User: The target is a WXG100 family type VII secretion target from Micromonospora.

Target sequence: MASIEEVKAGINQFGQQTQQNVAQLRAVHQSLEQSLSMLRAVTAGTGHPAVGEAIARMEQVRAKLDEASQLAMGAVEATRQYASGF

Starting binder: SDDEEEGAEGLALVDLFLSIMIDKLAKNVKNPNLAATVLRAGLAEFVAPFDFSEEEEEAVKKKLKKAIKKVKKAVAKNAGEEEEDEDEDEDEDD

Structure prediction before any mutation:
């Protein structure tokens, strides 16, 4: 039997933890972009199809990081909006 | 030719992926469990188009286990030493 105050506090803790995680994921996303840009430049003249495919797959991983970050922030927004109705 | 269906190259690309990800996670993530989750999910996405044999899949799982231990240790070390929690001059003036 959680009080309204306990529910609000739990939602705030969830939001703070999630925002910290999202900031870290976004930093990873940016760091990967820099690494992959460099890898593309260094390997552009090689013509190795397998290297190009690996880079493309890593870009897909990077895109998934961004998608997860957006979904997580959406969840923070929704739960905060729910809590505001108390 | 343009097929990349050779297991040895696939395993080498997994090693490359894990090395890059460990480095980026260790530098940017302070929660070891978050780092492990990202590494596991990222590797799953990275290897999805590979057609690994059963032995190669076991090798990938082994590489992932080692990589998770490595990234968790690196993240915990960086987070612990971050802002002088770990190297807070424990060896200098005492």

All structures and binding effects discussed here are predicted by computation, not measured.

The first mutation is V29F, in a binder loop where Val29 rests against the target's Gln24. What happens?

Expert: This variant is expected to be a much weaker binder than the starting design, which remains the running best. It has no reliable placement on the target, so its contacts are unknown. The loop may lack room for an aromatic ring.

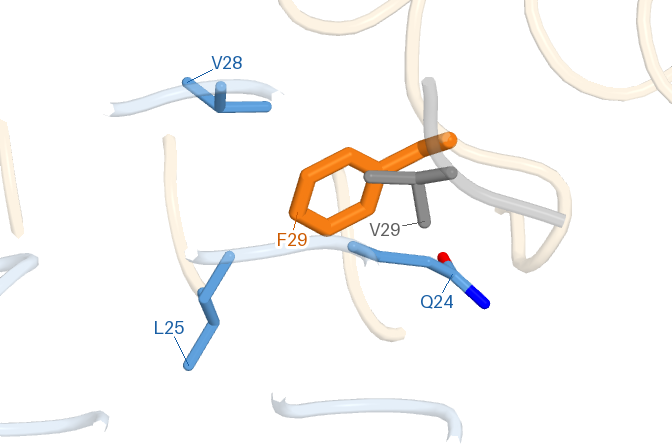
V29F near target Gln24, Leu25 and Val28, with the old side chain gray, the new one orange and target residues blue. Throughout, dashed lines are the polar contacts of just the one model drawn; the text follows the consensus of the predictions, so the two can differ.

User: What about N28M with N31T? Binder Asn28, in helix 1, touches target Ala27 and Val28, while Asn31, in the following loop, grazes target Asn21 and Gln24.

Expert: Predicted binding is about the same, so neither is kept. Met28 retains the old contacts and adds target Ser31, and Thr31 grazes the same residues as before. Binder Lys30 takes over from Val29 in leaning on target Gln24. These shifts seem to offer no net benefit.

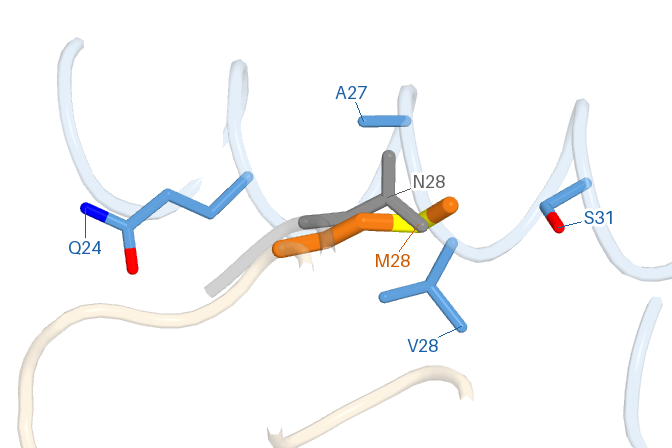
N28M beside target Gln24, Ala27, Val28 and Ser31.

User: Glu9, in binder helix 1, sits against target Ala50. How does E9V fare?

Expert: It is expected to be neither a stronger nor a weaker binder, and the starting design stays. Val9 only brushes Ala50, so it removes a charge but probably buries little nonpolar surface.

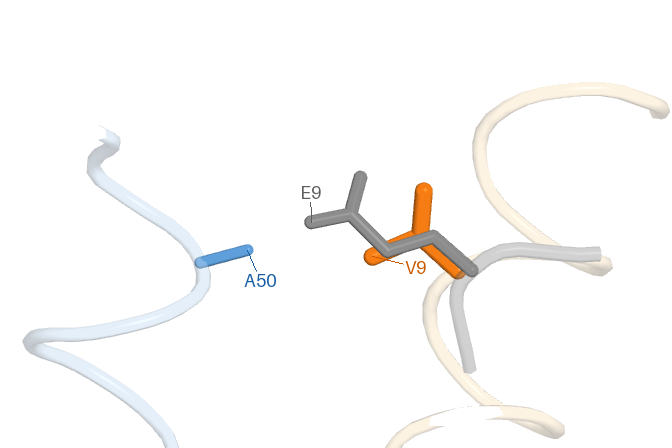
E9V next to target Ala50.

User: In binder helix 2, Leu34 lies against target Asn21, Gln24 and Leu25. What does L34Y do?

Expert: A far weaker binder is expected, so Leu34 stays. No dependable bound arrangement emerges. Tyrosine is larger, flatter and tipped with a hydroxyl, and plausibly cannot fit where leucine does.

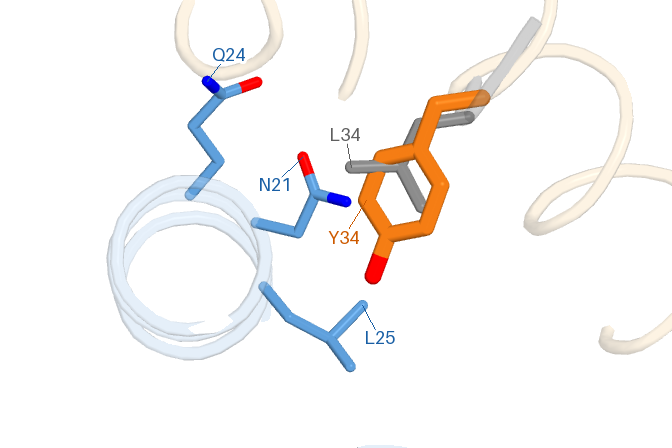
L34Y with target Asn21, Gln24 and Leu25.

User: Further along binder helix 2, Glu45 contacts target Val61 and Lys64. What about E45F?

Expert: This variant is expected to be a stronger binder and becomes the running best. Phe45 keeps those partners and adds target Gln60. The glutamate shows no salt bridge to Lys64, and a ring probably does more here by covering Val61 and the nonpolar stretches of the glutamine and lysine side chains.

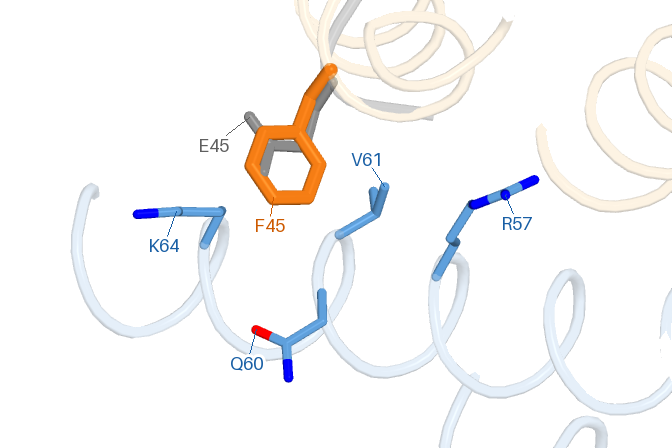
E45F among target Arg57, Gln60, Val61 and Lys64.

User: With Phe45 in place, what does A48K do? Ala48, in binder helix 2, has no persistent contact with the target.

Expert: Expected binding hardly changes, and the mutation is left behind. Lys48 finds no lasting partner either, presumably because this position faces solvent.

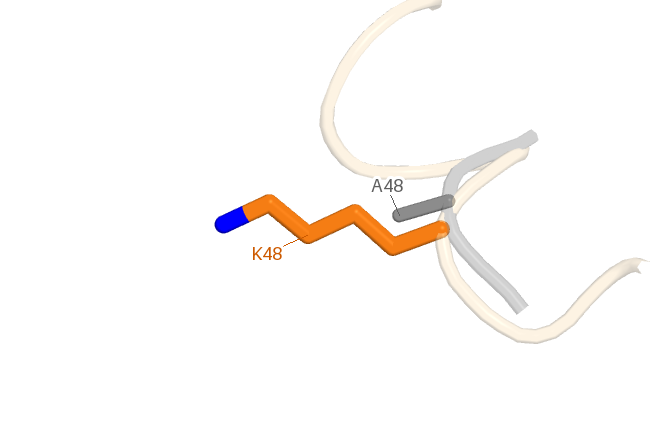
A48K, with no target residue near enough to draw.

User: Phe46, also in binder helix 2, nestles against target Ala54, Arg57 and Met58. How does F46L compare?

Expert: It is expected to be a much weaker binder than the running best, so Phe46 remains. Leu46 reaches only Arg57, and binder Lys24 also loses its packing against target Leu32. Leucine is hydrophobic too, but apparently lacks the reach and broad face needed to cover this patch.

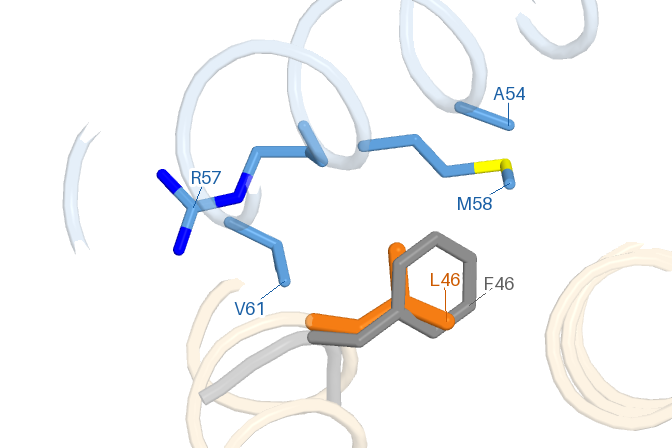
F46L facing target Ala54, Arg57, Met58 and Val61.

User: Next come L25V and V38L together. Binder Leu25, in helix 1, touches target Val28, and binder Val38, in helix 2, touches target Leu65. What follows?

Expert: The pair is expected to make a far weaker binder and is dropped. Val25 still meets Val28, while Leu38 contacts the target's Leu25 instead of Leu65. Moving bulk from one helix to the other may disturb their fit, and valine favors helices less than leucine does. Either mutation, or both, could be responsible.

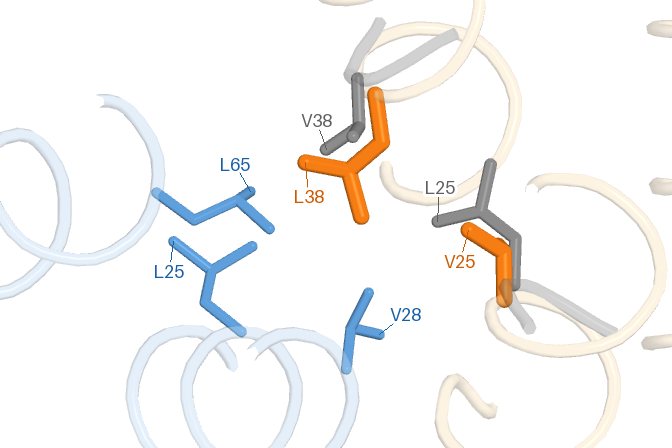
V38L and L25V with target Leu25, Val28 and Leu65.

User: How about E9Y with F50E? Binder Glu9 lies against target Ala50, and Phe50, in the binder loop after helix 2, against target Arg57.

Expert: A weaker binder is expected, and the running best stands. Tyr9 still touches Ala50, but Glu50 has no stable target contact. Binder Pro49 also leaves Arg57, which gains a salt bridge with binder Asp51 and a backbone hydrogen bond with binder Phe46. These polar links may not repay the lost packing, though the tyrosine's share cannot be separated out.

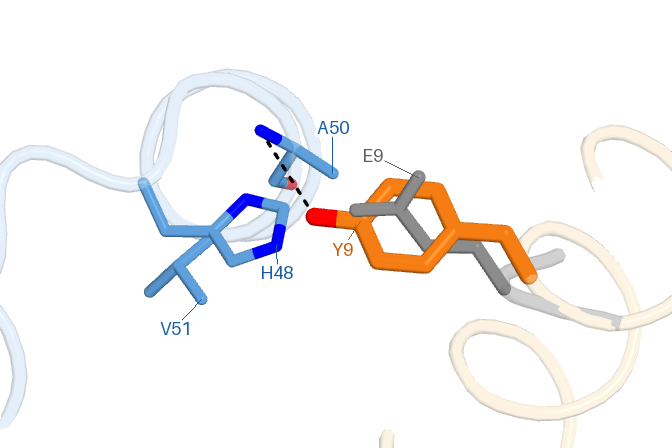
E9Y near target His48, Ala50 and Val51.

User: Ile20, in binder helix 1, contacts target Met58. What comes of I20M?

Expert: The variant is expected to bind about as well as the running best, so Ile20 is retained. The longer, flexible Met20 reaches target Leu32 and Leu36 as well as Met58, while binder Leu13 loses touch with target Ala50. The gains and the loss may cancel.

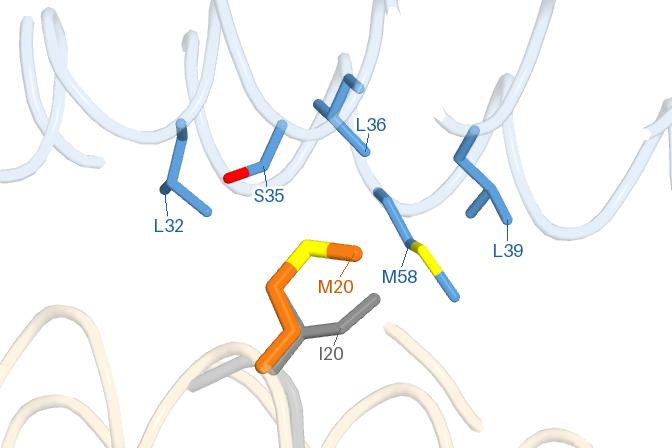
I20M among target Leu32, Ser35, Leu36, Leu39 and Met58.

User: What about E9L with A67S? Binder Glu9 still rests on target Ala50, and Ala67, in binder helix 3, makes no lasting target contact.

Expert: Together they are expected to give a stronger binder, and both join Phe45 in the running best. Leu9 lightly touches target His48, Ala50 and Val51, Ser67 stays off the interface, and binder Leu16 gains contact with target Leu39. Leucine may help by reaching farther than valine and better supporting helix 1, but no variant isolates it from A67S.

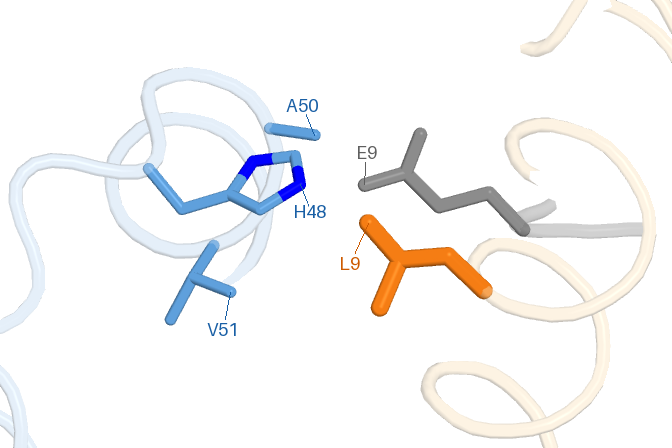
E9L beside target His48, Ala50 and Val51.

User: Binder Phe45 now lies against target Arg57, Gln60, Val61 and Lys64, with a backbone hydrogen bond to Arg57. What does reverting it with F45E do?

Expert: The reversion is expected to be a much weaker binder, so Phe45 stays. Glu45 forms a salt bridge with Arg57 and still touches Gln60, Val61 and Lys64, but loses the packing and backbone bond to Arg57. Despite its positive charges, this patch appears to prefer an aromatic cover to a complementary charge.

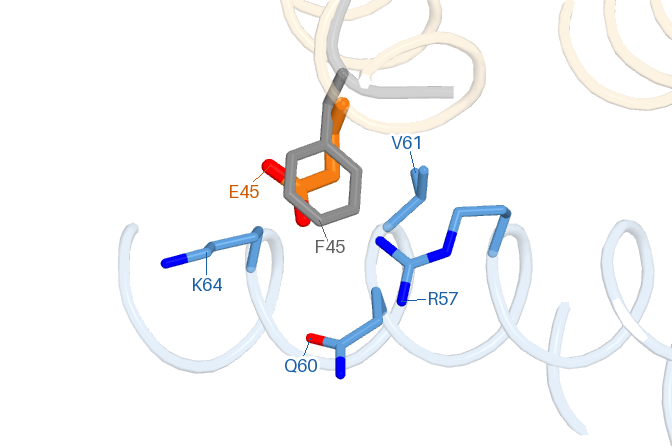
F45E with target Arg57, Gln60, Val61 and Lys64.

User: Binder Leu34 currently contacts target Asn21 and Leu25. How does L34I fare?

Expert: A much weaker binder is expected, and the mutation is discarded. The variant cannot be placed on the target with confidence. Isoleucine matches leucine in size but branches closer to the backbone. Taken with the tyrosine result, this suggests that the site depends on leucine's particular shape.

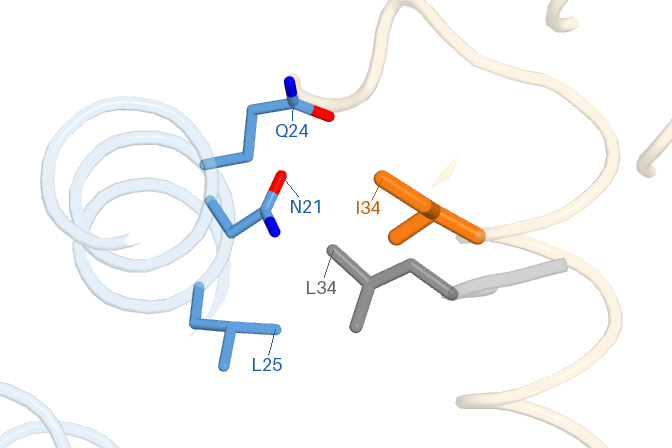
L34I near target Asn21, Gln24 and Leu25.

User: What happens with V29Q plus F46E? Binder Val29 now just skims target Gln24 and Val28, while binder Phe46 covers target Ala54, Arg57 and Met58.

Expert: This variant is expected to be a far weaker binder, and neither mutation is carried forward. There is no trustworthy bound structure to read contacts from. Putting a charge against Ala54 and Met58 is probably costly, given that even leucine cannot replace the ring, but Gln29 may contribute too.

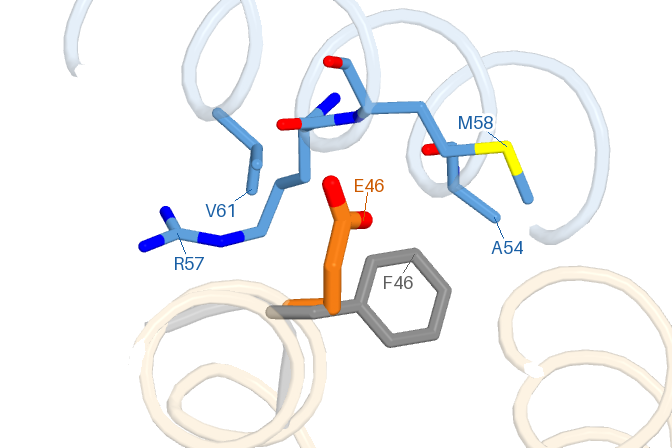
F46E, with the variant overlaid on the earlier design's pose, beside target Ala54, Arg57, Met58 and Val61.

User: Phe17, in binder helix 1, presses against target Met58 and Val61. What about F17V?

Expert: The prediction is a much weaker binder, so Phe17 is kept. Val17 touches Met58 but not Val61. Binder Leu16 loses Met58, and binder Phe45 loses its packing and backbone bond to target Arg57. New contacts from binder Met21 to Met58 and binder Phe50 to Arg57 apparently do not compensate. The ring likely both fills space and positions its neighbors.

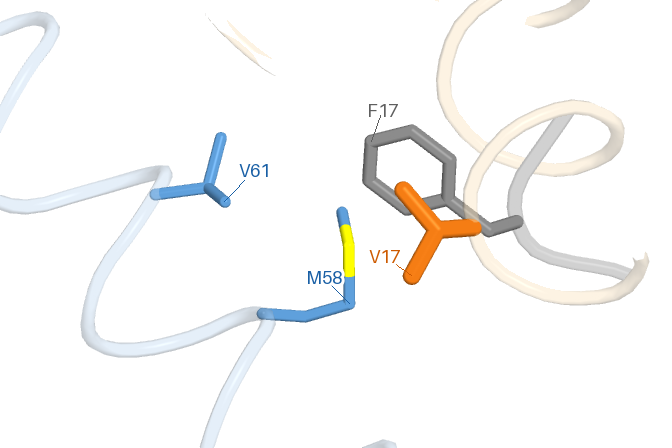
F17V facing target Met58 and Val61.

User: Lys24, in binder helix 1, hydrogen-bonds to target Ser31 and Ser35 and lies against Ser31 and Leu32. What does K24A do?

Expert: It is expected to yield a stronger binder, which becomes the running best. Ala24 keeps only the Leu32 contact. Binder Met21 gains target Val61, while binder Val38 loses target Leu65. The lysine's hydrogen bonds may not cover the cost of confining a flexible, charged side chain, whereas alanine is compact and favors the helix.

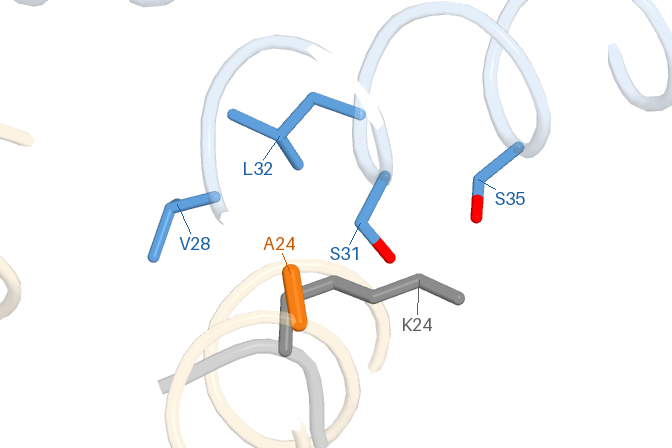
K24A with target Val28, Ser31, Leu32 and Ser35.

User: Asp51, in the binder loop after helix 2, has no regular partner on the target. How does D51G compare?

Expert: Binding is expected to be essentially unchanged, and Asp51 stays. Gly51 makes no lasting contact either, which suggests that this side chain contributes little to the interface here.

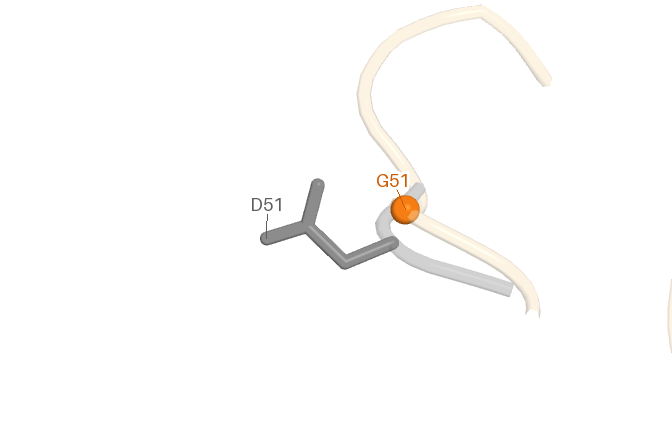
D51G, with no target residue within drawing range.

User: What about I20M together with F45E? Binder Ile20 now grazes target Leu32, Ser35, Leu36, Leu39 and Met58. Binder Phe45 covers target Arg57, Gln60, Val61 and Lys64, with its backbone bond to Arg57.

Expert: The combination is expected to be a weaker binder and is not adopted. Met20 settles against Ser35, Leu36 and Met58, while Glu45 retains only Val61 and Lys64. Binder Leu9 packs more closely against target Ala50, and binder Met21 loses target Val61. Losing the ring is the likelier cause, since in earlier designs I20M alone is neutral and F45E alone is strongly unfavorable.

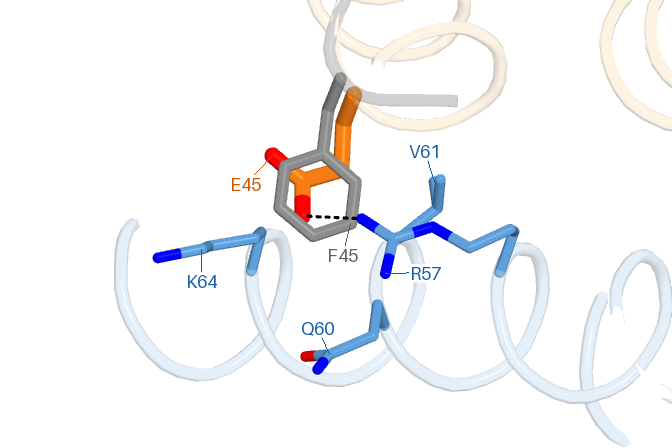
F45E beside target Arg57, Gln60, Val61 and Lys64.

User: Which design is best overall, and what does this target want from a binder?

Expert: The best carries E9L, K24A, E45F and A67S. It is expected to be a much stronger binder than the starting design, and its interface is predicted with confidence.

Final binder: SDDEEEGALGLALVDLFLSIMIDALAKNVKNPNLAATVLRAGLAFFVAPFDFSEEEEEAVKKKLKKSIKKVKKAVAKNAGEEEEDEDEDEDEDD

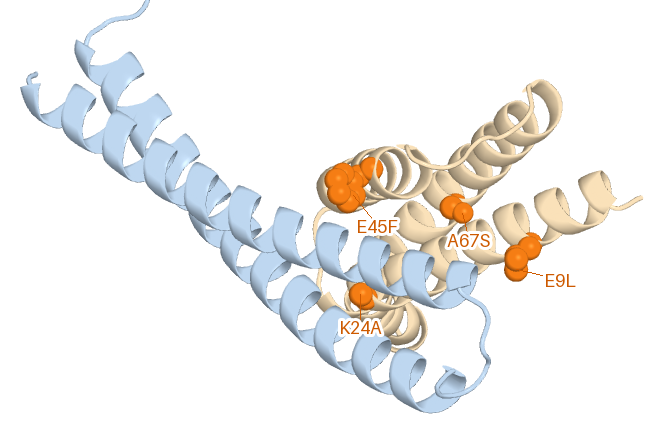
The whole final complex, with the target pale blue, the binder pale orange and side chains that differ from the start as orange spheres.

The predictions favor a largely nonpolar face on binder helices 1 and 2, laid along the target's helices. At its center are the binder's aromatic Phe17, Phe45 and Phe46, which together cover target Ala54, Arg57, Met58, Gln60, Val61 and Lys64. Binder position 34 favors leucine against target Asn21 and Leu25, and position 24 favors a small alanine over lysine beside target Leu32. Leucine at binder position 9 is favored in combination with Ser67.

Binder Leu13, Leu16, Met21, Leu25, Asn28 and Pro49 extend the packing, and Lys30 makes a backbone hydrogen bond to target Gln24, though none of these is varied alone.

The predictions argue against replacing the binder's central rings with smaller or charged side chains, putting phenylalanine at 29, reshaping Leu34, or pairing L25V with V38L or E9Y with F50E. Overall, they favor closely fitting nonpolar side chains over extra salt bridges or side-chain hydrogen bonds.